The target is an HPt domain-containing protein from Eggerthia catenaformis: MNKYEQHGINYQEAMNRFFQDEDLYVSFLKKFPNDPSYNELIHALNKHDFVHAFEAAHKLKGVTGNLSLKTLYSNVCILVEELRCQNNTDYDRLMKPITSSYLKIIDFIHTL

The starting binder is a nanobody, numbered sequentially along its chain: EVQLVESGGGLVQAGGSLRLSCVASGILDDGTVLAWYRQPPGNERDWVATINEKRTAYADSVKGRFTVSRDNAKNTLYLQMNSLEPEDTATYYCWDGGENIWGQGTLVTVSS

The predicted pose of the binder on its target:
């Protein structure tokens, strides 16, 4: 298992989308820490602003899907559906795996 | 800031063709990676094609039927869709990978 798969990335999917060009893909990965969606999601949930939380979570789902960050993407998908349905649920519990996988991918990107 | 506007969607019979356009309101440089995605009704957004200045990549489901191209002088991304089938029914979105910006989408409906 290559280093990308070990860190929750669907590497073959990424290569299919990025011309089999690893350096190009890495250049886009390096932009991910600057994407504001995760921080916007945290701030919106802290304020109980669930409309803005849904918008931020949906943006985070989009960028993680486009970059083939499969682990973080899957965790965010669960949260997006709960917010879309306006379910009365424990969002702190759903955020634990999101925050864990987010920090893991950020740390991995910094090694590149 | 880049804004993206898709157009060219509509109703078409199976076997027919459509050409989608995506006009960018900002500056597109040579390194810009642009893509088409589609979201079938009730399903997740799927990758369709990616293009940069010299290279294109396609999802297996559209290879040989769809052609992505760009005209930098017009800041426009195109998707030529031929031999359309009902499973191509979706809202089609363009994506700017550098800014992580989506358009609002254009609906394509393929009738049998």
């Amino acid at each position: 298992m290559n280093k990308y798969e070990q860190h929750g990335i669907n590497y073959q999917e990424a290569m299919n989308r990025f011309f089999q060009d690893e350096d190009l893909y890495v250049s886009f990965l390096k932009k991910f820490p600057n994407d504001p969606s995760y921080n916007e999601l945290i701030h919106a949930l802290n304020k109980h602003d669930f409309v803005h939380a849904f918008e931020a979570a949906h943006k985070l789902k989009g960028v993680t899907g486009n970059l083939s960050l499969k682990t973080l993407y899957s965790n965010v998908c669960i949260l997006v559906e709960e917010l879309r349905c306006q379910n009365n649920t424990d969002y702190d519990r759903l955020m634990k795996p999101i925050t864990s996988s987010y920090l893991k991918i950020i740390d991995f990107i910094h090694t590149l | 800031e880049v804004q993206l506007v898709e157009s060219g969607g509509g109703l078409v019979q199976a076997g027919g063709s459509l050409r989608l356009s995506c006009v960018a309101s900002g500056i597109l440089d040579d390194g810009t990676v642009l893509a088409w995605y589609r979201q079938p009704p009730g399903n997740e957004r799927d990758w369709v094609a990616t293009i940069n200045e010299k290279r294109t990549a396609y999802a297996d489901s559209v290879k040989g039927r769809f052609t992505v191209s760009r005209d930098n002088a017009k800041n426009t991304l195109y998707l030529q869709m031929n031999s359309l089938e009902p499973e191509d029914t979706a809202t089609y979105y363009c994506w700017d990978g550098g800014e992580n910006i989506w358009g609002q989408g254009t609906l394509v409906t393929v009738s049998s």

All structures and outcomes here are computer predictions, and none has been confirmed by experiment.

What does R55F do in the binder's CDR2 loop? R55 rests against the target's F19 and D21 and forms a salt bridge with D21. With the swap, the modelled interaction gets much weaker, and no reliable binding pose emerges. Phenylalanine might suit an aromatic neighbour, but it cannot pair with a carboxylate, so losing the salt bridge is the likely cost.

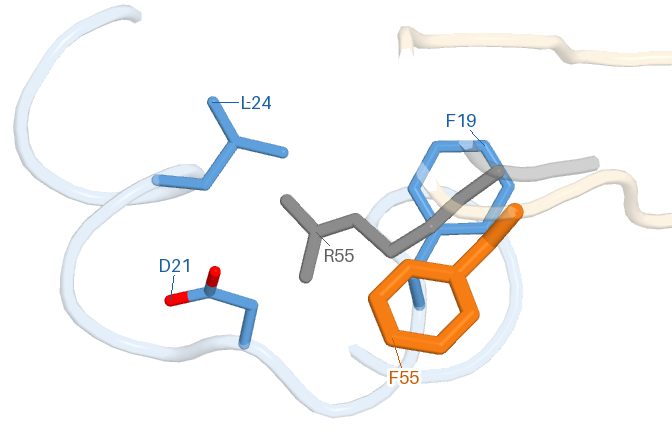
R55F near the target's F19, D21 and L24, with the old side chain in gray, the new one in orange and target residues in blue. In every panel, a dashed line is a polar contact in that particular model; the discussion ignores those that don't recur across predictions.

How does V33L fare in CDR1? V33 sits against the target's hydrophobic L24 and F28. Predicted binding hardly changes, and the baseline, the best design so far, keeps valine. Leucine still meets F28 but exchanges L24 for F18 and F19, apparently trading one greasy contact for others of similar worth.

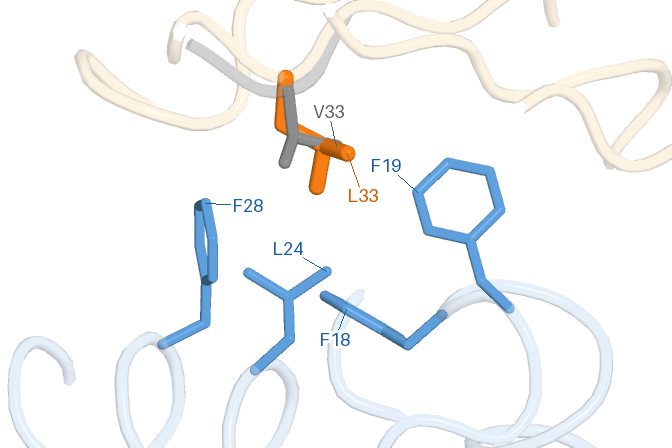
V33L with the target's F18, F19, L24 and F28.

What about the pair A57R/N100R? In CDR2, A57 lies against the target's F19, while N100 in CDR3 hydrogen-bonds to the target's D35 and touches V63. This variant has a far weaker modelled interaction and no dependable pose. Long, charged side chains may crowd either site, but the effects of the two swaps cannot be separated.

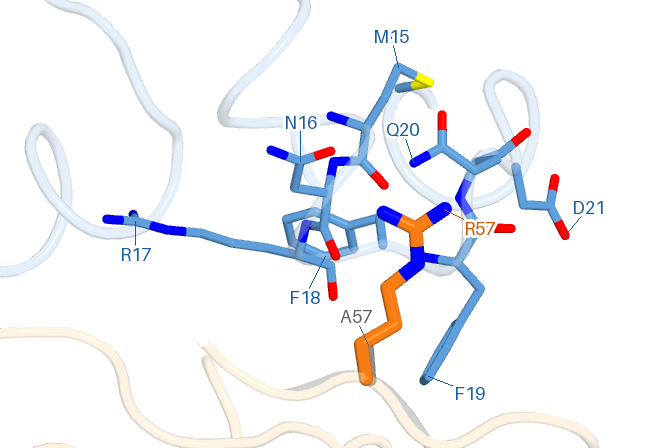
A57R, overlaid on the baseline pose, beside the target's stretch from M15 to D21.

And A57F alone? The alanine it replaces offers only a methyl group to the target's F19. The modelled interaction weakens sharply, and the binder has no convincing placement. With both arginine and phenylalanine appearing in variants that lose ground, position 57 probably has little spare room.

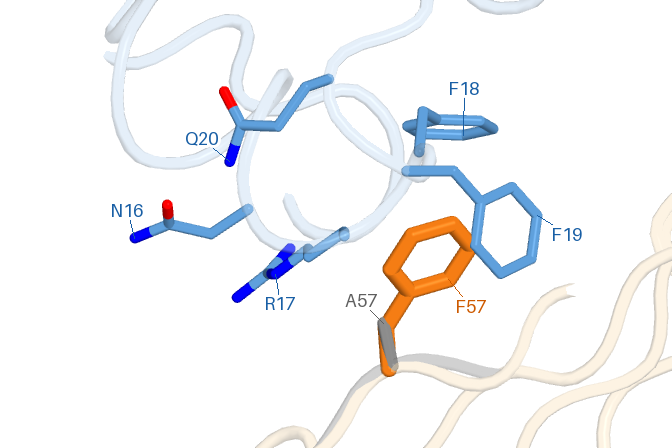
A57F, overlaid on the baseline pose, beside the target's N16 to Q20.

What happens with T50W in CDR2? T50 hydrogen-bonds to the backbone of the target's R17 and nestles against F19. The result is a much weaker modelled interaction, with no trustworthy pose. Tryptophan removes the hydroxyl and adds a large ring system, which likely disrupts a close polar fit to the target's main chain.

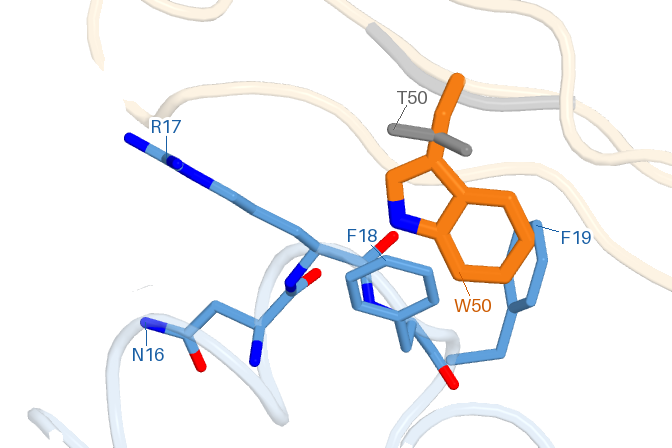
T50W, overlaid on the baseline pose, with the target's N16, R17, F18 and F19.

Does I51L/T56Y make a difference? Both original CDR2 residues only graze the target's F19. The modelled interaction stays about level, so neither swap is kept. Leucine and tyrosine remain just as peripheral, suggesting that these positions point away from the important surface.

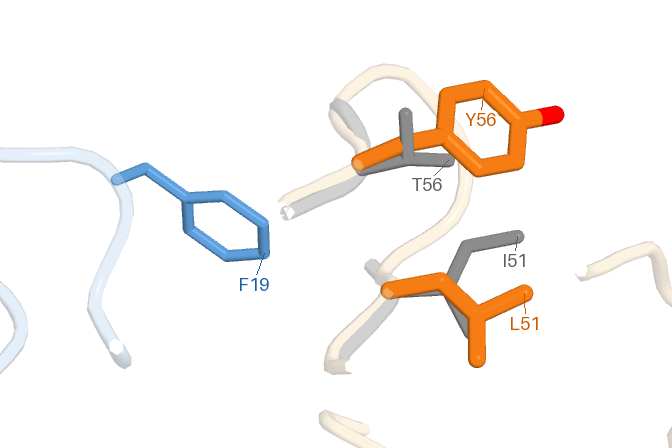
I51L/T56Y near the target's F19.

Where does T50I/N100F lead? The binder's T50 bonds to the target's R17 backbone and touches F19, and its N100 bonds to the target's D35 and touches V63. Predicted binding falls steeply, leaving the pose uncertain. Neither new side chain can form hydrogen bonds, a plausible cause, though either swap could be responsible. Isoleucine is much smaller than tryptophan, so the trouble at position 50 may go beyond bulk.

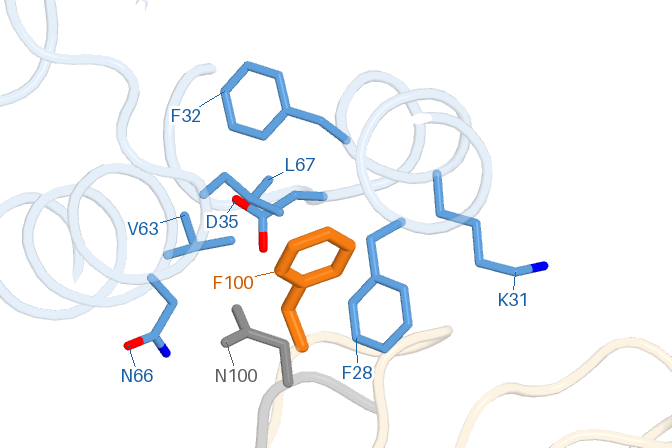
N100F among target residues including K31, D35, V63 and N66.

What comes of G97R in CDR3? G97, which has no side chain, only brushes the target's F28. The modelled interaction becomes far weaker, and the prediction cannot settle on a pose. A likely explanation is that arginine brings a positive charge to a hydrophobic patch, where it is hard to keep hydrated.

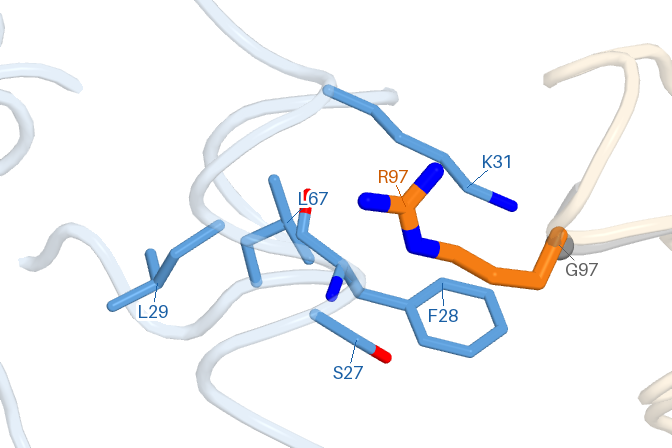
G97R, overlaid on the baseline pose, near target residues including F28, K31 and L67.

How does V33I compare with the baseline? Here again the starting point is the binder's valine, in contact with the target's L24 and F28. The modelled interaction gets weaker, and the pose is no longer reliable. Since leucine has the same size and is tolerated, shape probably matters: isoleucine branches close to the backbone and may hold its extra carbon in an awkward spot.

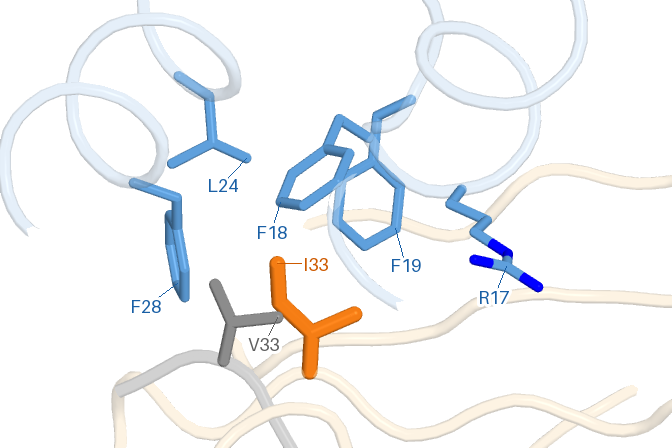
V33I with the target's R17, F18, F19, L24 and F28.

What does the combination T56I/G97R do? The binder's T56 lies at the edge of the target's F19, and its G97 at the edge of F28. A large drop in the modelled interaction follows, with no credible pose. G97R does this unaided, so the variant says little about T56I except that it offers no rescue.

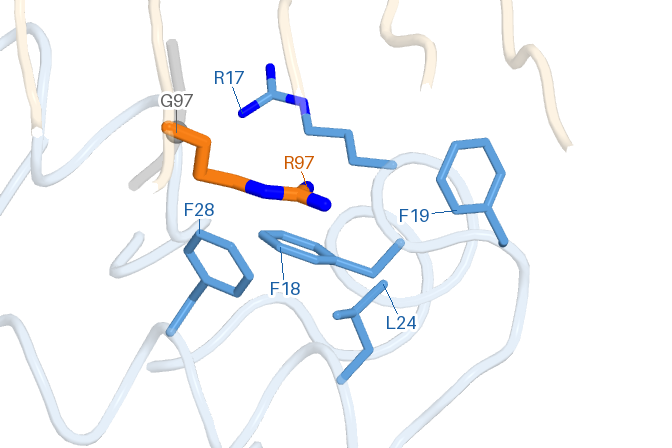
G97R with the target's R17, F18, F19, L24 and F28.

How about two serines, T56S/G98S? T56 skims the target's F19, and G98 in CDR3 lightly touches the target's F28 and K31. Predicted binding is essentially unchanged, and the baseline stays. Both serines keep the same faint contacts, as might be expected of small side chains on the rim of an interface.

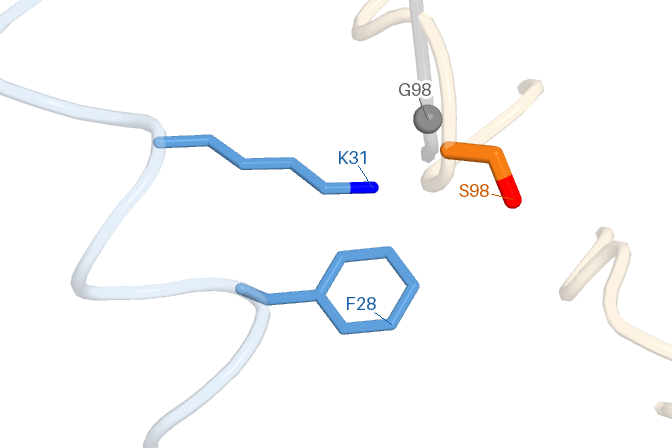
G98S near the target's F28 and K31.

What is the effect of N52P in CDR2? N52 leans on the target's F19. The modelled interaction is much weaker for this variant, which has no well-defined pose. Proline restricts the backbone and lacks an amide hydrogen, so it may distort the loop that also presents the binder's T50, R55 and A57.

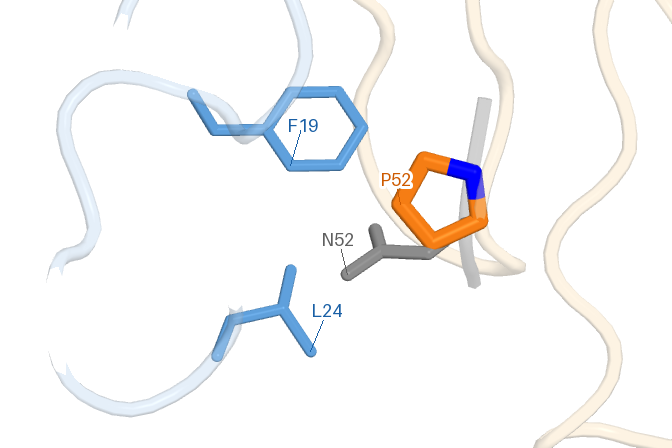
N52P with the target's F19 and L24.

And N52D at the same position? The asparagine's contact, as before, is with the target's F19. This time the modelled interaction gets stronger, and N52D enters the baseline. Aspartate lies against F19 just as asparagine does, so the contacts do not explain the gain. Its similar shape and added charge might help steady the loop.

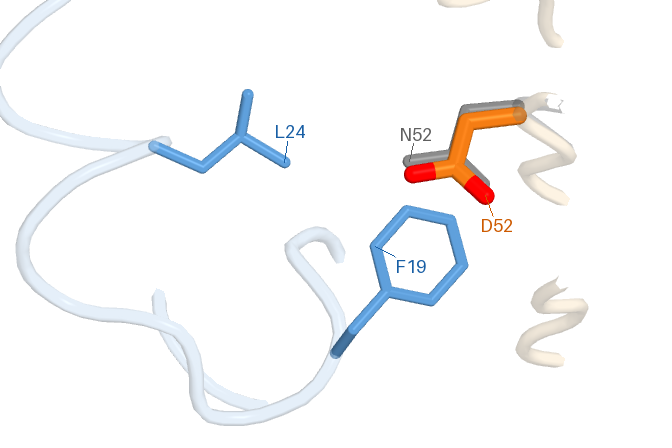
N52D with the target's F19 and L24.

What does D30S/G98N do on this baseline? D30 in CDR1 has no consistent contact with the target, while G98 just reaches the target's F28 and K31. The pair strengthens the modelled interaction, and both swaps are carried forward. S30 stays clear of the target and N98 touches the same residues only lightly. The contacts offer no explanation, and neither swap can take the credit alone.

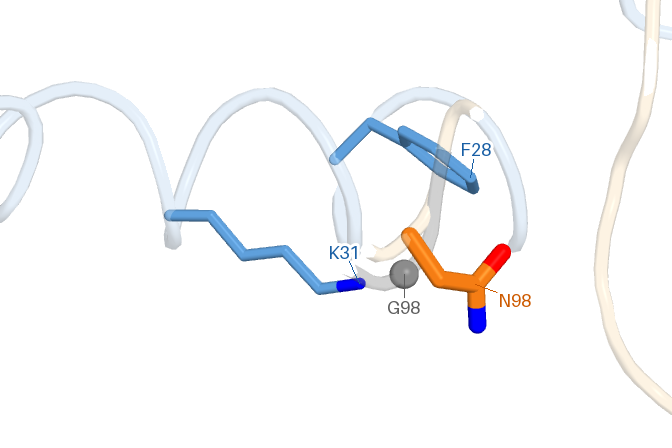
G98N near the target's F28 and K31.

How does D52M play out? The binder's D52 sits against the target's F19. With methionine the modelled interaction gets weaker, so aspartate stays. Yet methionine keeps F19 and adds the target's L24, and the binder's N98 now presses on F28. Extra contact is no guarantee of a better design, and a short polar side chain may simply support this loop better.

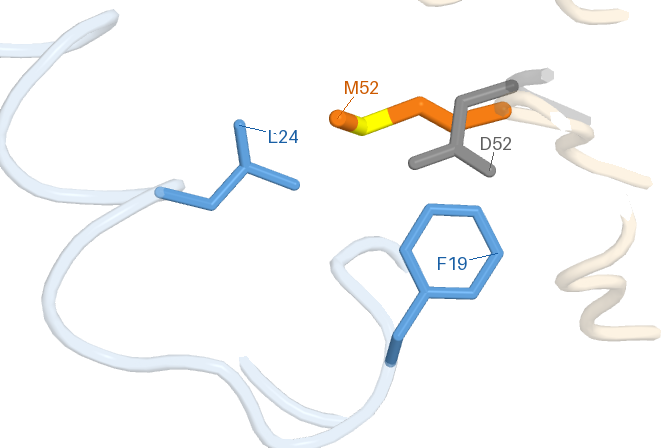
D52M with the target's F19 and L24.

What does G97F do in CDR3? The baseline's glycine makes only glancing contact with the target's F28. The modelled interaction gets much stronger, and the swap is kept. The new ring lies against the target's F18, F28 and N66, while the binder's W95 gains contact with V63 and its N98 with F28. Phenylalanine appears to fill a vacant space among aromatic residues. That would also suggest that arginine's problem here is its charge or shape, more than size alone.

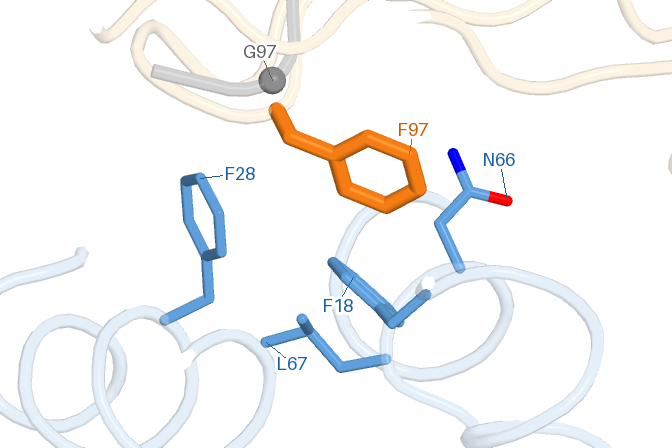
G97F with the target's F18, F28, N66 and L67.

The best design overall carries D30S/N52D/G97F/G98N. Its modelled interaction is far stronger than that of the starting nanobody, and its interface is predicted with confidence: EVQLVESGGGLVQAGGSLRLSCVASGILDSGTVLAWYRQPPGNERDWVATIDEKRTAYADSVKGRFTVSRDNAKNTLYLQMNSLEPEDTATYYCWDFNENIWGQGTLVTVSS

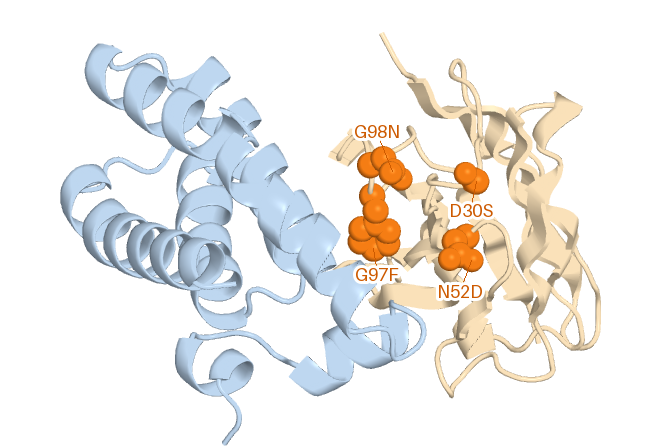
The final complex, with the target in pale blue, the binder in pale orange and side chains that differ from the start as orange spheres.

Against this target, the predictions favor hydrophobic cover for the patch around its F18 and F28. Phenylalanine at binder position 97 gives the largest gain, and valine or leucine suits position 33. Arginine at 97 and isoleucine at 33 are best avoided.

Around the target's F19, they favor a close fit from small residues: threonine at binder position 50, bonded to the target's R17 backbone, aspartate at 52 and alanine at 57. The binder's R55 completes this region with its salt bridge to the target's D21. Bulky rings at 50 or 57, proline or methionine at 52, and phenylalanine in place of R55 all weaken predicted binding. Positions 51 and 56 appear more forgiving.

The predictions also support keeping the binder's N100 bonded to the target's D35, although it is only ever swapped alongside another residue, and keeping S30 and N98 as a pair. The rest of the modelled interface comes from residues that no variant tests: the binder's Y37, W95 and W102 gather around the target's N66, its W47 lies against N16 and R17, and its E44 forms a salt bridge with K61 despite the target's like-charged E81 nearby. Overall, the predictions favor preserving the polar anchors and adding aromatic bulk where the target's hydrophobic surface leaves room for it.